# Fitting an antibody Fv to a LysR-type helix-turn-helix domain

The target is an HTH LysR-type domain-containing protein from an unclassified Candidatus Hydrogenedentes bacterium, possibly just one domain of it. The site is mostly helical, mixing acidic and hydrophobic side chains, with basic residues along a neighboring loop and helix.

Target sequence: MHLKVSVRIIDSKGRRVFGDGIAELLMLVEETGTIASAARSMNMAYSKAWKIIRNFERALGKKALHCEKGGRKKGSAILTPDAKRLLKTFISTRKNCISFVKKSEKSLLAYFKR

Starting Fv: VH: EVQLVESGGGVVQPGGSLRLSCAVSGFTDSTGSMHWVRQAPGKGLDWVSLITVILGRKYYADSVKGRFTISRDSSKNSLYLQMNSLRTEDTALYYCAKLIIKYTEDKNTREMIWGQGTMVTVSS VL: DIQMTQSPSSLSASVGDRVTITCRASQSVDYSLNWYQQKPGKAPKLLIYVASNLQSGVPSRFSGSGSGTDFTLTISSLQPEDFATYYCQQSYDYRYTFGPGTKVDIK

Here is the predicted structure of the unmutated complex.
Amino acid sequence: MHLKVSVRIIDSKGRRVFGDGIAELLMLVEETGTIASAARSMNMAYSKAWKIIRNFERALGKKALHCEKGGRKKGSAILTPDAKRLLKTFISTRKNCISFVKKSEKSLLAYFKR
Amino acid sequence: EVQLVESGGGVVQPGGSLRLSCAVSGFTDSTGSMHWVRQAPGKGLDWVSLITVILGRKYYADSVKGRFTISRDSSKNSLYLQMNSLRTEDTALYYCAKLIIKYTEDKNTREMIWGQGTMVTVSS
Amino acid sequence: DIQMTQSPSSLSASVGDRVTITCRASQSVDYSLNWYQQKPGKAPKLLIYVASNLQSGVPSRFSGSGSGTDFTLTISSLQPEDFATYYCQQSYDYRYTFGPGTKVDIK
């Protein structure tokens, strides 16, 4: 038995615009180089991955991905500086939340022991 | 400076089990998937398994699926590989590797850090 | 798993030579193809990621190209430190299959 922590960014209408799933999708795009590979890795439909990214971009007000221009390089999906900064802050915030909750885990879980 | 140190290798008989550990040291505010990659003596690289950072999704090579289990303990900053039903073809040097993706504006945003490896020998 | 092949399996070359190594996947991996260099007794080193992106600190004489099933690593002017084994590795399905390697030896 253990505590699970989930950090979410919610808009004024209560809709999720960022969280663990979106964060992992963006990291997988960076790791694999394409949205198709990232979606496949998450066992997610390609169209769903795009909807998630577009919804995030709308909330951010900026692009999260762009194609590299350079003539000899094909357009690959890479994170924009704005997306990278948000992702770094999110991962750090999530880590701190988990660390804080761990301090109380034994106390809370003790109520579920004999 | 991120460093990876593997341990837990040894000699076992076919059908035996071993648990490999990878201790991650050094401070980093970057993340990326963690991997096990093996190399038999005189042979090429053979990817074994990975675990993702946020959701902890686990992926395995077909040759080890059902026999090997990857796991992570974030409190100990460690990666593990539980190897069961070992076969002679599992004999290899096992590397732990971590993809480092720096979330900055710098041009160099990707790096793969490898450990020194731990040797697993499966022989009768 | 996606099968990866490399050609040639080994080659001998002189300093200054242009070296070309090819990699083929059993099915399309889009651009999700990496190249690694490994010297004896050392861990692998990432050279090229996502088909054609040069890793920081890697000399510009290294270049990668291709998409889908066919990929090429090129060393425009071989240097003494480039004698090593080179592996391609696909990351399309997050089961990171390596090619068998290409050994580059001194002639």
């Amino acid at each position: 038995m253990h505590l699970k922590v989930s950090v979410r960014i919610i808009d004024s209408k209560g809709r999720r615009v960022f969280g663990d799933g979106i964060a992992e999708l963006l990291m997988l795009v960076e790791e694999t180089g394409t949205i198709a590979s990232a979606a496949r890795s998450m066992n997610m439909a390609y169209s769903k991955a795009w909807k998630i990214i577009r919804n995030f971009e709308r909330a951010l007000g900026k692009k999260a991905l762009h194609c590299e221009k350079g003539g000899r390089k094909k357009g690959s999906a890479i994170l924009t500086p704005d997306a990278k900064r948000l992702l770094k802050t999110f991962i750090s915030t999530r880590k701190n939340c988990i660390s804080f909750v761990k301090k109380s885990e034994k106390s809370l879980l003790a109520y579920f022991k004999r | 400076e991120v460093q990876l140190v593997e341990s837990g290798g040894g000699v076992v008989q076919p059908g035996g089990s071993l648990r490999l550990s990878c201790a991650v040291s050094g401070f980093t505010d970057s993340t990326g998937s963690m991997h096990w990659v093996r190399q038999a003596p005189g042979k090429g690289l053979d990817w074994v398994s990975l675990i993702t950072v946020i959701l902890g999704r686990k992926y395995y090579a077909d040759s080890v699926k059902g026999r090997f289990t990857i796991s992570r303990d974030s409190s100990k900053n460690s990666l593990y590989l539980q190897m069961n039903s070992l076969r002679t073809e599992d004999t290899a040097l096992y590397y732990c590797a971590k993809l480092i993706i720096k979330y900055t504006e710098d041009k160099n945003t990707r790096e793969m850090i490898w450990g020194q490896g731990t040797m697993v020998t499966v022989s009768s | 798993d996606i099968q990866m092949t490399q050609s040639p399996s080994s080659l001998s070359a002189s300093v200054g030579d242009r070296v070309t190594i090819t990699c083929r996947a059993s099915q399309s991996v889009d651009y999700s193809l990496n190249w690694y260099q490994q010297k004896p007794g050392k861990a692998p080193k990432l050279l090229i990621y996502v088909a054609s992106n040069l890793q920081s600190g890697v000399p510009s004489r290294f270049s990668g190209s291709g998409s889908g099933t066919d990929f090429t690593l090129t060393i425009s002017s071989l240097q003494p430190e480039d004698f090593a084994t080179y592996y391609c590795q696909q990351s399309y399905d997050y089961r990171y299959t390596f090619g068998p390697g290409t050994k580059v030896d001194i002639k």

Every structure and binding outcome here is a computed prediction, with no measurement behind it. Numbering runs sequentially along each chain. Antibody residues are marked heavy or light, and all others belong to the target.

## 1. Heavy Ser33 and light Val50

The first mutant takes heavy Ser33 to Gly and light Val50 to Ile. In CDR-H1, the serine hydrogen-bonds to Glu31 through both side chain and backbone, while the CDR-L2 valine rests against Gly33.

Against the starting design, this mutant likely loses on binding and is dropped. The isoleucine keeps the Gly33 contact, but the glycine only grazes Glu31. Leaving that carboxylate with fewer partners is a plausible cost.

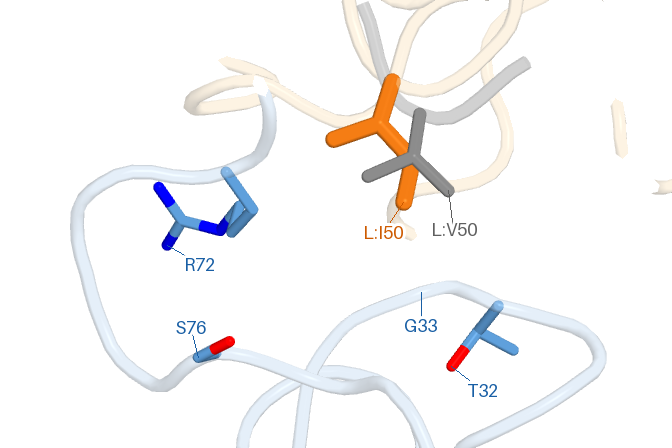
Light Val50 to Ile near Thr32, Gly33, Arg72 and Ser76, with the old side chain gray, the new one orange and target residues blue. Here and below, any dashes link polar atoms that lie close in one sampled model; the description keeps to bonds found in a majority of the models.

## 2. Light Asp30 and Tyr96

Next come light Asp30 to Leu in CDR-L1 and light Tyr96 to Arg in CDR-L3. The original residues only brush Thr34 and Glu31, respectively.

When the pair is modeled, the complex is stabilized, and this becomes the current lead. The leucine settles against Thr34, and the arginine forms a salt bridge with Glu31 and a hydrogen bond to Ser41. Two marginal positions now engage the target, probably outweighing the hydrogen bond light Tyr94 loses to Glu31.

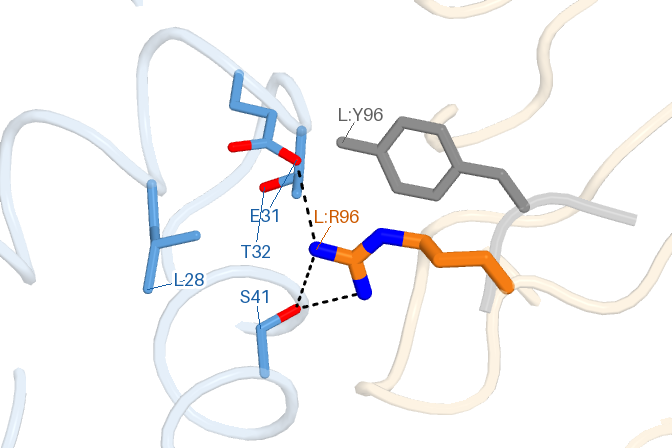
Light Tyr96 to Arg, with Leu28, Glu31, Thr32 and Ser41.

## 3. Heavy Ile54 and Arg57

In CDR-H2 we change heavy Ile54 to Leu and heavy Arg57 to Asn. The isoleucine lies across Asp20, Glu24, Met27 and Arg94, with backbone hydrogen bonds to Glu24 and Arg94. The arginine now only skims Glu24 and Met42.

These mutations are predicted to make the Fv bind better, and both are kept. The leucine retains those contacts and adds Ala23, while the asparagine hardly reaches Glu24. Branching farther from the backbone may suit this helix surface, though neither change is tested alone.

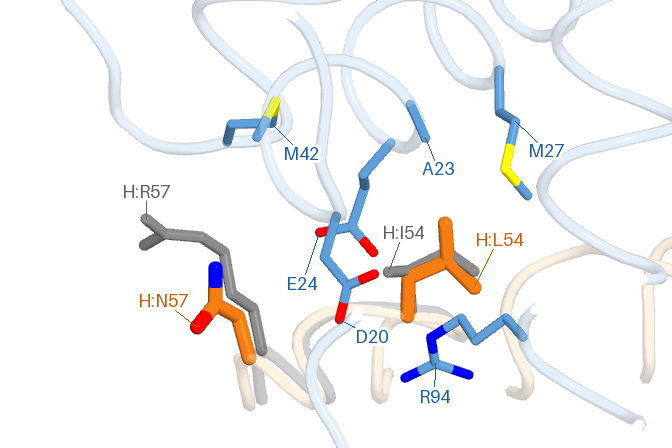
Heavy Ile54 to Leu and Arg57 to Asn, with Asp20, Ala23, Glu24, Met27, Met42 and Arg94.

## 4. Light Ser91 and Tyr92

Light Ser91 to Ala and light Tyr92 to Phe each remove a CDR-L3 hydroxyl. The serine sits loosely near Thr32, Ser37 and Ser41, and the tyrosine covers Ala36, Ser37 and Arg40.

The pair yields a predicted binder about equivalent to the current lead, which stays. Both positions keep their contacts, so neither hydroxyl seems to contribute much.

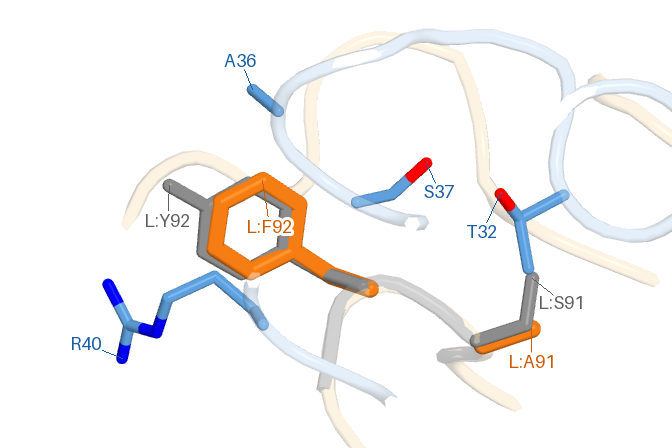
Light Tyr92 to Phe and Ser91 to Ala, with Thr32, Ala36, Ser37 and Arg40.

## 5. Heavy Asn108 and light Val50

This mutant combines heavy Asn108 to Ser with light Val50 to Glu. The CDR-H3 asparagine leans on Glu30 and hydrogen-bonds to it. The valine contacts Thr32 and Gly33, and its backbone bonds to Lys73.

The prediction is a large regression from the current lead, so we discard it. The serine keeps its hydrogen bond, but the glutamate gives up the valine's contacts and sits near Glu30 and Glu31. Repulsion among the carboxylates is the likely problem.

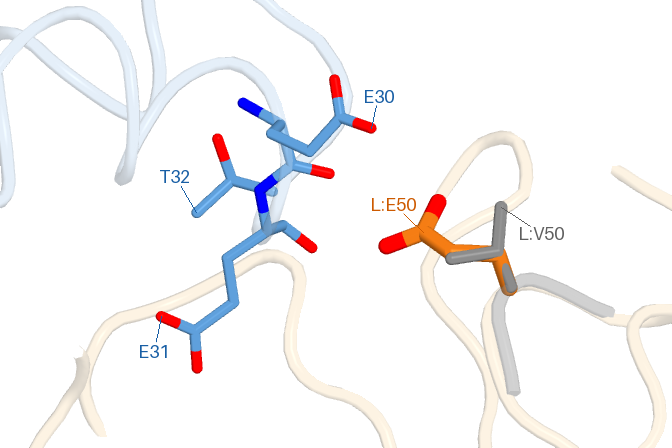
Light Val50 to Glu near Glu30, Glu31 and Thr32, with the old binder laid onto the new pose.

## 6. Heavy Val53 and light Asp93

Here we take heavy Val53 to Thr and light Asp93 to Gln. The valine sits against Met27, and the aspartate forms a salt bridge with Arg40.

If these mutations were made, binding would probably be badly compromised, so the lead stands. The threonine gains a backbone bond to Glu24 but leaves Met27, and the glutamine hardly meets Arg40 or Ser41. A hydrophobic contact and a charge pair disappear together, and either loss could matter.

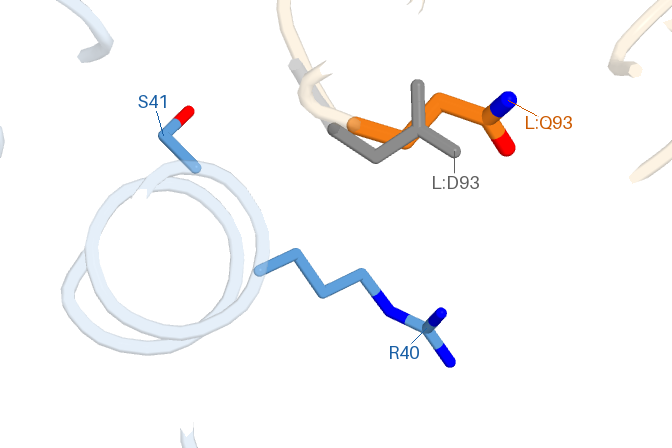
Light Asp93 to Gln, with Arg40 and Ser41.

## 7. Heavy Asn108 and light Arg96

The mutations are heavy Asn108 to Thr and light Arg96 to Lys. The asparagine bonds to Glu30, and the arginine links Glu31 and Ser41.

Against the current lead, this mutant likely ties and is not kept. The threonine bonds to both Glu30 and Lys84, while the lysine holds Ser41 but loses the salt bridge. Gain and loss may cancel, or a nearby positive charge may suffice.

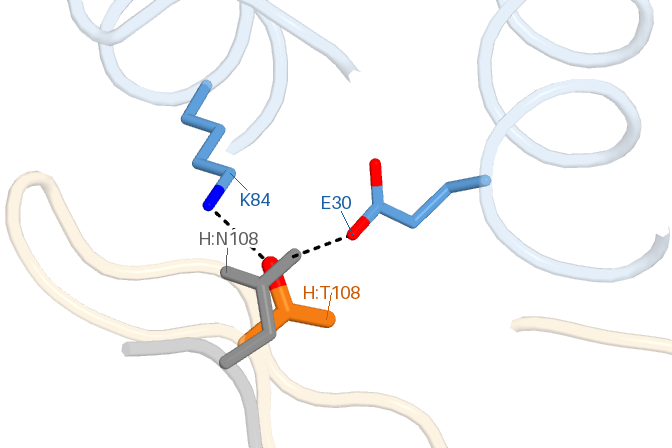
Heavy Asn108 to Thr, with Glu30 and Lys84.

## 8. Heavy Asp106 and light Ser32

Now we change heavy Asp106 to Asn and light Ser32 to Val. The aspartate's backbone bonds to Lys84, and the serine bonds to Ser37 and the Thr32 backbone.

In the model, the complex is strongly destabilized, and the mutant is dropped. The asparagine has no stable contact, and the valine touches Thr32 without hydrogen bonding. Removing a negative charge near Lys84 could hurt, as could a branched side chain at light position 32.

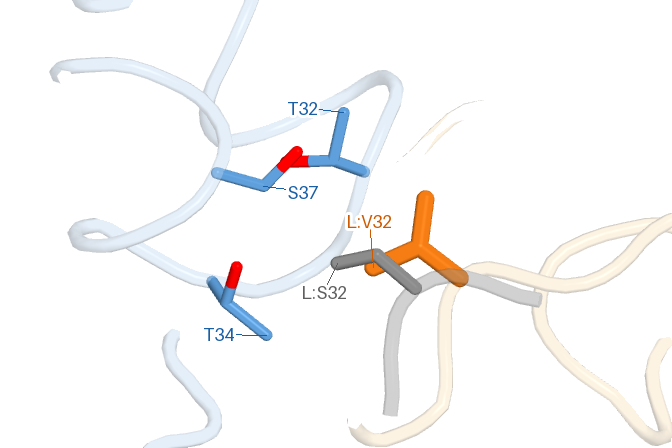
Light Ser32 to Val, with Thr32, Thr34 and Ser37.

## 9. Heavy Leu54 and light Ser32

Heavy Leu54 to Val accompanies light Ser32 to Ala. The leucine spans Asp20, Ala23, Glu24, Met27 and Arg94, and the serine bonds to Thr32 and Ser37.

The Fv is predicted to bind about as before, so the lead is unchanged. The valine still reaches Asp20 and Met27 and keeps the backbone bond to Arg94. The alanine loses both of the serine's hydrogen bonds, suggesting that their loss alone does not explain the previous result.

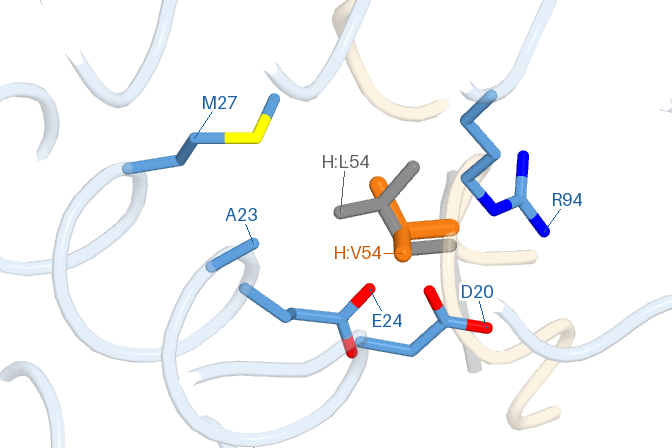
Heavy Leu54 to Val, with Asp20, Ala23, Glu24, Met27 and Arg94.

## 10. Heavy Phe27 and light Tyr31

The aromatic swaps here are heavy Phe27 to Trp and light Tyr31 to Phe. The phenylalanine grazes Lys95, while the tyrosine lies on Lys73 and bonds to the backbone of Arg72 and Lys74.

Together they yield a predicted binder on a par with the current lead, and are set aside. The tryptophan meets Lys95 more fully, and light Phe31 spreads over Arg72, Lys73, Lys74 and Ser76. Broader packing may offset the lost hydrogen bonds.

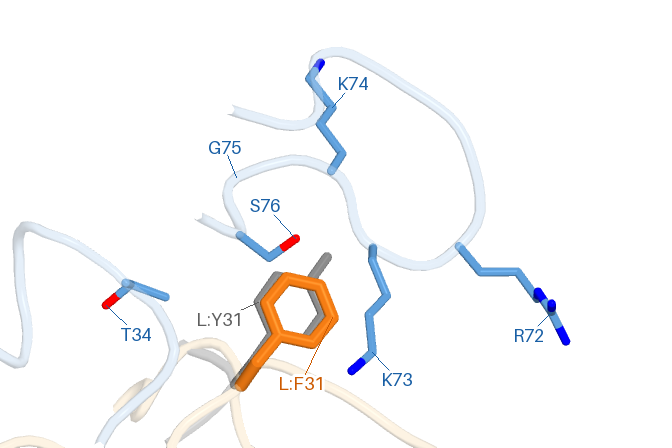
Light Tyr31 to Phe, with Thr34, Arg72, Lys73, Lys74 and Ser76.

## 11. Light Ser32 and Tyr92

This mutant pairs light Ser32 to Ala with light Tyr92 to Asp. The serine bonds to Thr32 and Ser37, and the tyrosine covers Ala36, Ser37 and Arg40.

The prediction is an improvement, making this the current lead. The alanine nestles against Thr32. The aspartate bonds to Ser37 and takes over the Arg40 salt bridge from light Asp93, adding a backbone bond to that arginine. Since the alanine appeared earlier in a tie, the aspartate is the likelier contributor.

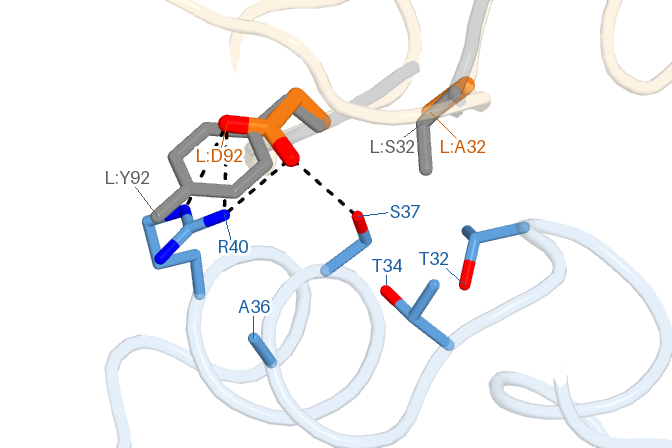
Light Tyr92 to Asp and Ser32 to Ala, with Thr32, Thr34, Ala36, Ser37 and Arg40.

## 12. Heavy Tyr103 and light Asp92

We next take heavy Tyr103 to Lys and light Asp92 to Tyr. The CDR-H3 tyrosine lies among Met27, Glu30, Leu79, Leu87 and Ile91, and the aspartate holds Ser37 and Arg40.

With these mutations, binding would probably be severely compromised, and neither is kept. The lysine abandons a largely hydrophobic patch and brings its charge close to Lys88. The restored tyrosine trades polar bonds for its former packing. Both changes plausibly cost something.

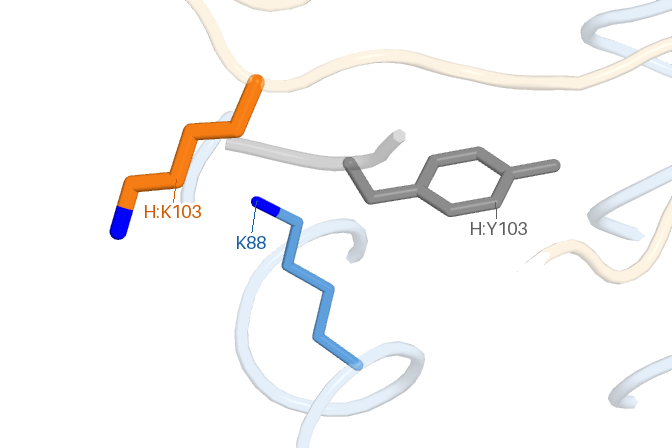
Heavy Tyr103 to Lys near Lys88, with the old binder laid onto the new pose.

## 13. Light Ser52 and Tyr94

The mutations are light Ser52 to Thr and light Tyr94 to Phe. The CDR-L2 serine just reaches Lys73, and the CDR-L3 tyrosine rests on Ser41 and Asn43.

Against the current lead, this likely ties, so we move on without it. The threonine contacts and hydrogen-bonds to Lys73, while the phenylalanine only skims Arg40 and Ser41. The two effects may balance.

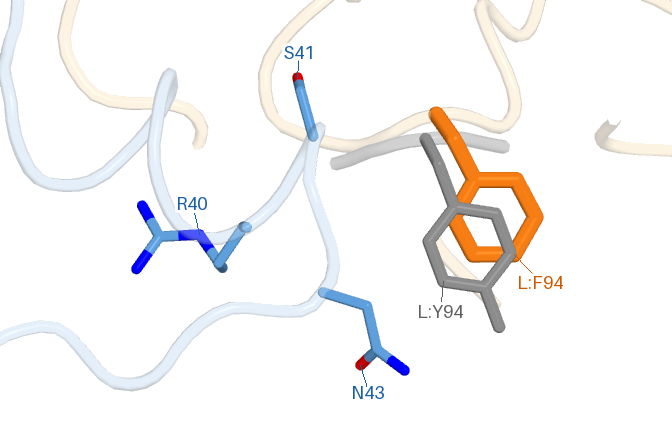
Light Tyr94 to Phe, with Arg40, Ser41 and Asn43.

## 14. Heavy Leu54 and light Leu30

Here heavy Leu54 to Gly joins light Leu30 to Tyr. The heavy-chain leucine covers the Asp20 to Met27 stretch and Arg94, and the light-chain leucine touches Thr34.

The modeled complex is greatly destabilized, and the lead stays. The tyrosine shifts to Ala36 and Arg40. The glycine keeps only a faint contact with Arg94, and neighboring heavy Leu55 loses its backbone bond to Glu24. Glycine probably both strips away packing and loosens the loop.

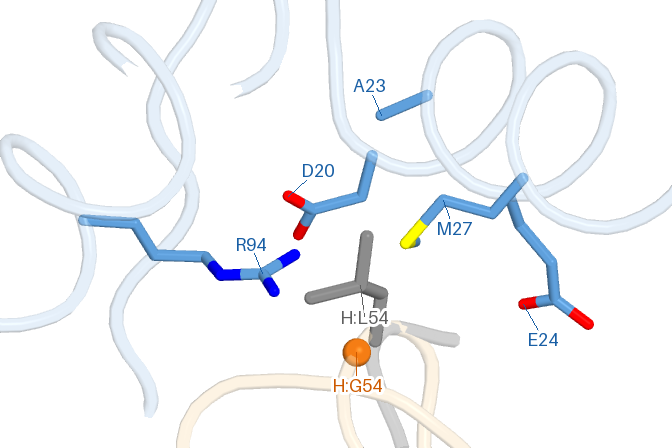
Heavy Leu54 to Gly, with Asp20, Ala23, Glu24, Met27 and Arg94.

## 15. Heavy Tyr103 and light Ser91

This mutant carries heavy Tyr103 to Phe and light Ser91 to Arg. The tyrosine occupies the patch around Met27 and Leu87, and the serine sits loosely by Thr32, Ser37 and Ser41.

Predicted binding is essentially no different, and the pair is not adopted. The phenylalanine stays in the patch, exchanging Ile91 for Lys84. The arginine forms a salt bridge with Glu31 and a backbone bond to Ser41, perhaps redundantly, since light Arg96 already serves both.

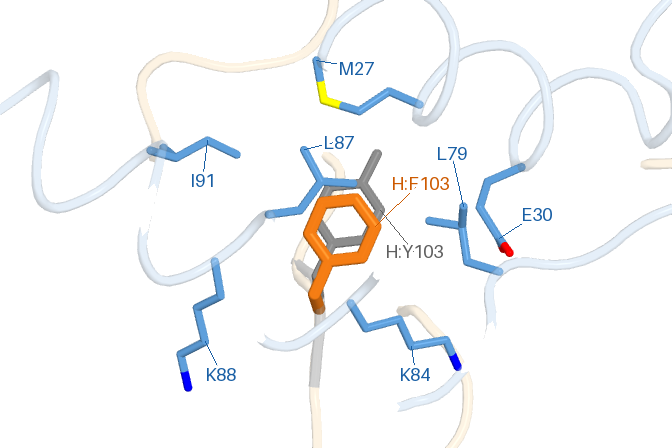
Heavy Tyr103 to Phe, with Met27, Glu30, Leu79, Lys84, Leu87, Lys88 and Ile91.

## 16. Heavy Gly32 and Tyr103

We combine heavy Gly32 to Leu with heavy Tyr103 to Phe. The CDR-H1 glycine has no persistent contact, and the tyrosine lies among Met27, Glu30, Leu79, Leu87 and Ile91.

The pair yields a tighter predicted binder and is kept. The leucine reaches Met27, Leu28 and Glu31, while the phenylalanine sits as in the previous mutant. That one tied, so the leucine's new hydrophobic contact is the likelier source of the gain.

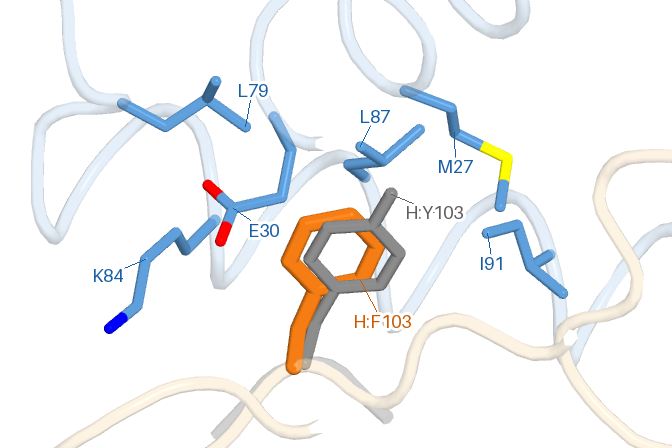
Heavy Tyr103 to Phe, with Met27, Glu30, Leu79, Lys84, Leu87 and Ile91.

## The best design and what the target wants

Mutant 16 is the best overall, with a confidently modeled interface and far better predicted binding than the start. It carries heavy Leu32, Leu54, Asn57 and Phe103, and light Leu30, Ala32, Asp92 and Arg96.

Final Fv: VH: EVQLVESGGGVVQPGGSLRLSCAVSGFTDSTLSMHWVRQAPGKGLDWVSLITVLLGNKYYADSVKGRFTISRDSSKNSLYLQMNSLRTEDTALYYCAKLIIKFTEDKNTREMIWGQGTMVTVSS VL: DIQMTQSPSSLSASVGDRVTITCRASQSVLYALNWYQQKPGKAPKLLIYVASNLQSGVPSRFSGSGSGTDFTLTISSLQPEDFATYYCQQSDDYRRTFGPGTKVDIK

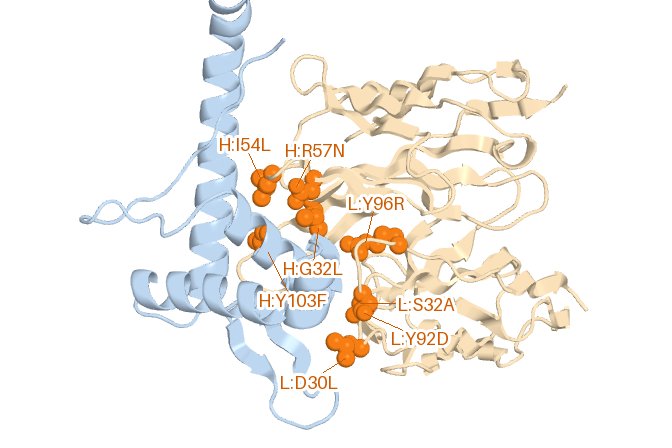
The final complex, with the target pale blue, the binder pale orange and side chains that differ from the start as orange spheres.

The mutations came in pairs, so individual preferences are inferences. For the heavy chain, the predictions favor hydrophobic cover around Met27: leucine at 32, an aliphatic side chain at 54, and an aromatic ring at 103 reaching Leu79 and Leu87. Heavy Thr52 and Arg110 supply hydrogen bonds to Glu24 and the backbone of Glu30 and Glu31.

For the light chain, they favor complementary charge, with a basic residue at 96 near Glu31 and Ser41 and aspartate at 92 facing Arg40. Leucine at 30 suits Thr34, an aromatic at 31 suits the basic loop, and a small side chain at 32 fits beside Thr32.

The predictions argue against glutamate at light 50 near Glu30 and Glu31, lysine at heavy 103 near Lys88, and glycine at heavy 54. More tentatively, they discourage valine at light 32, a polar residue at heavy 53, and removing the acidic side chains near Arg40 and Lys84.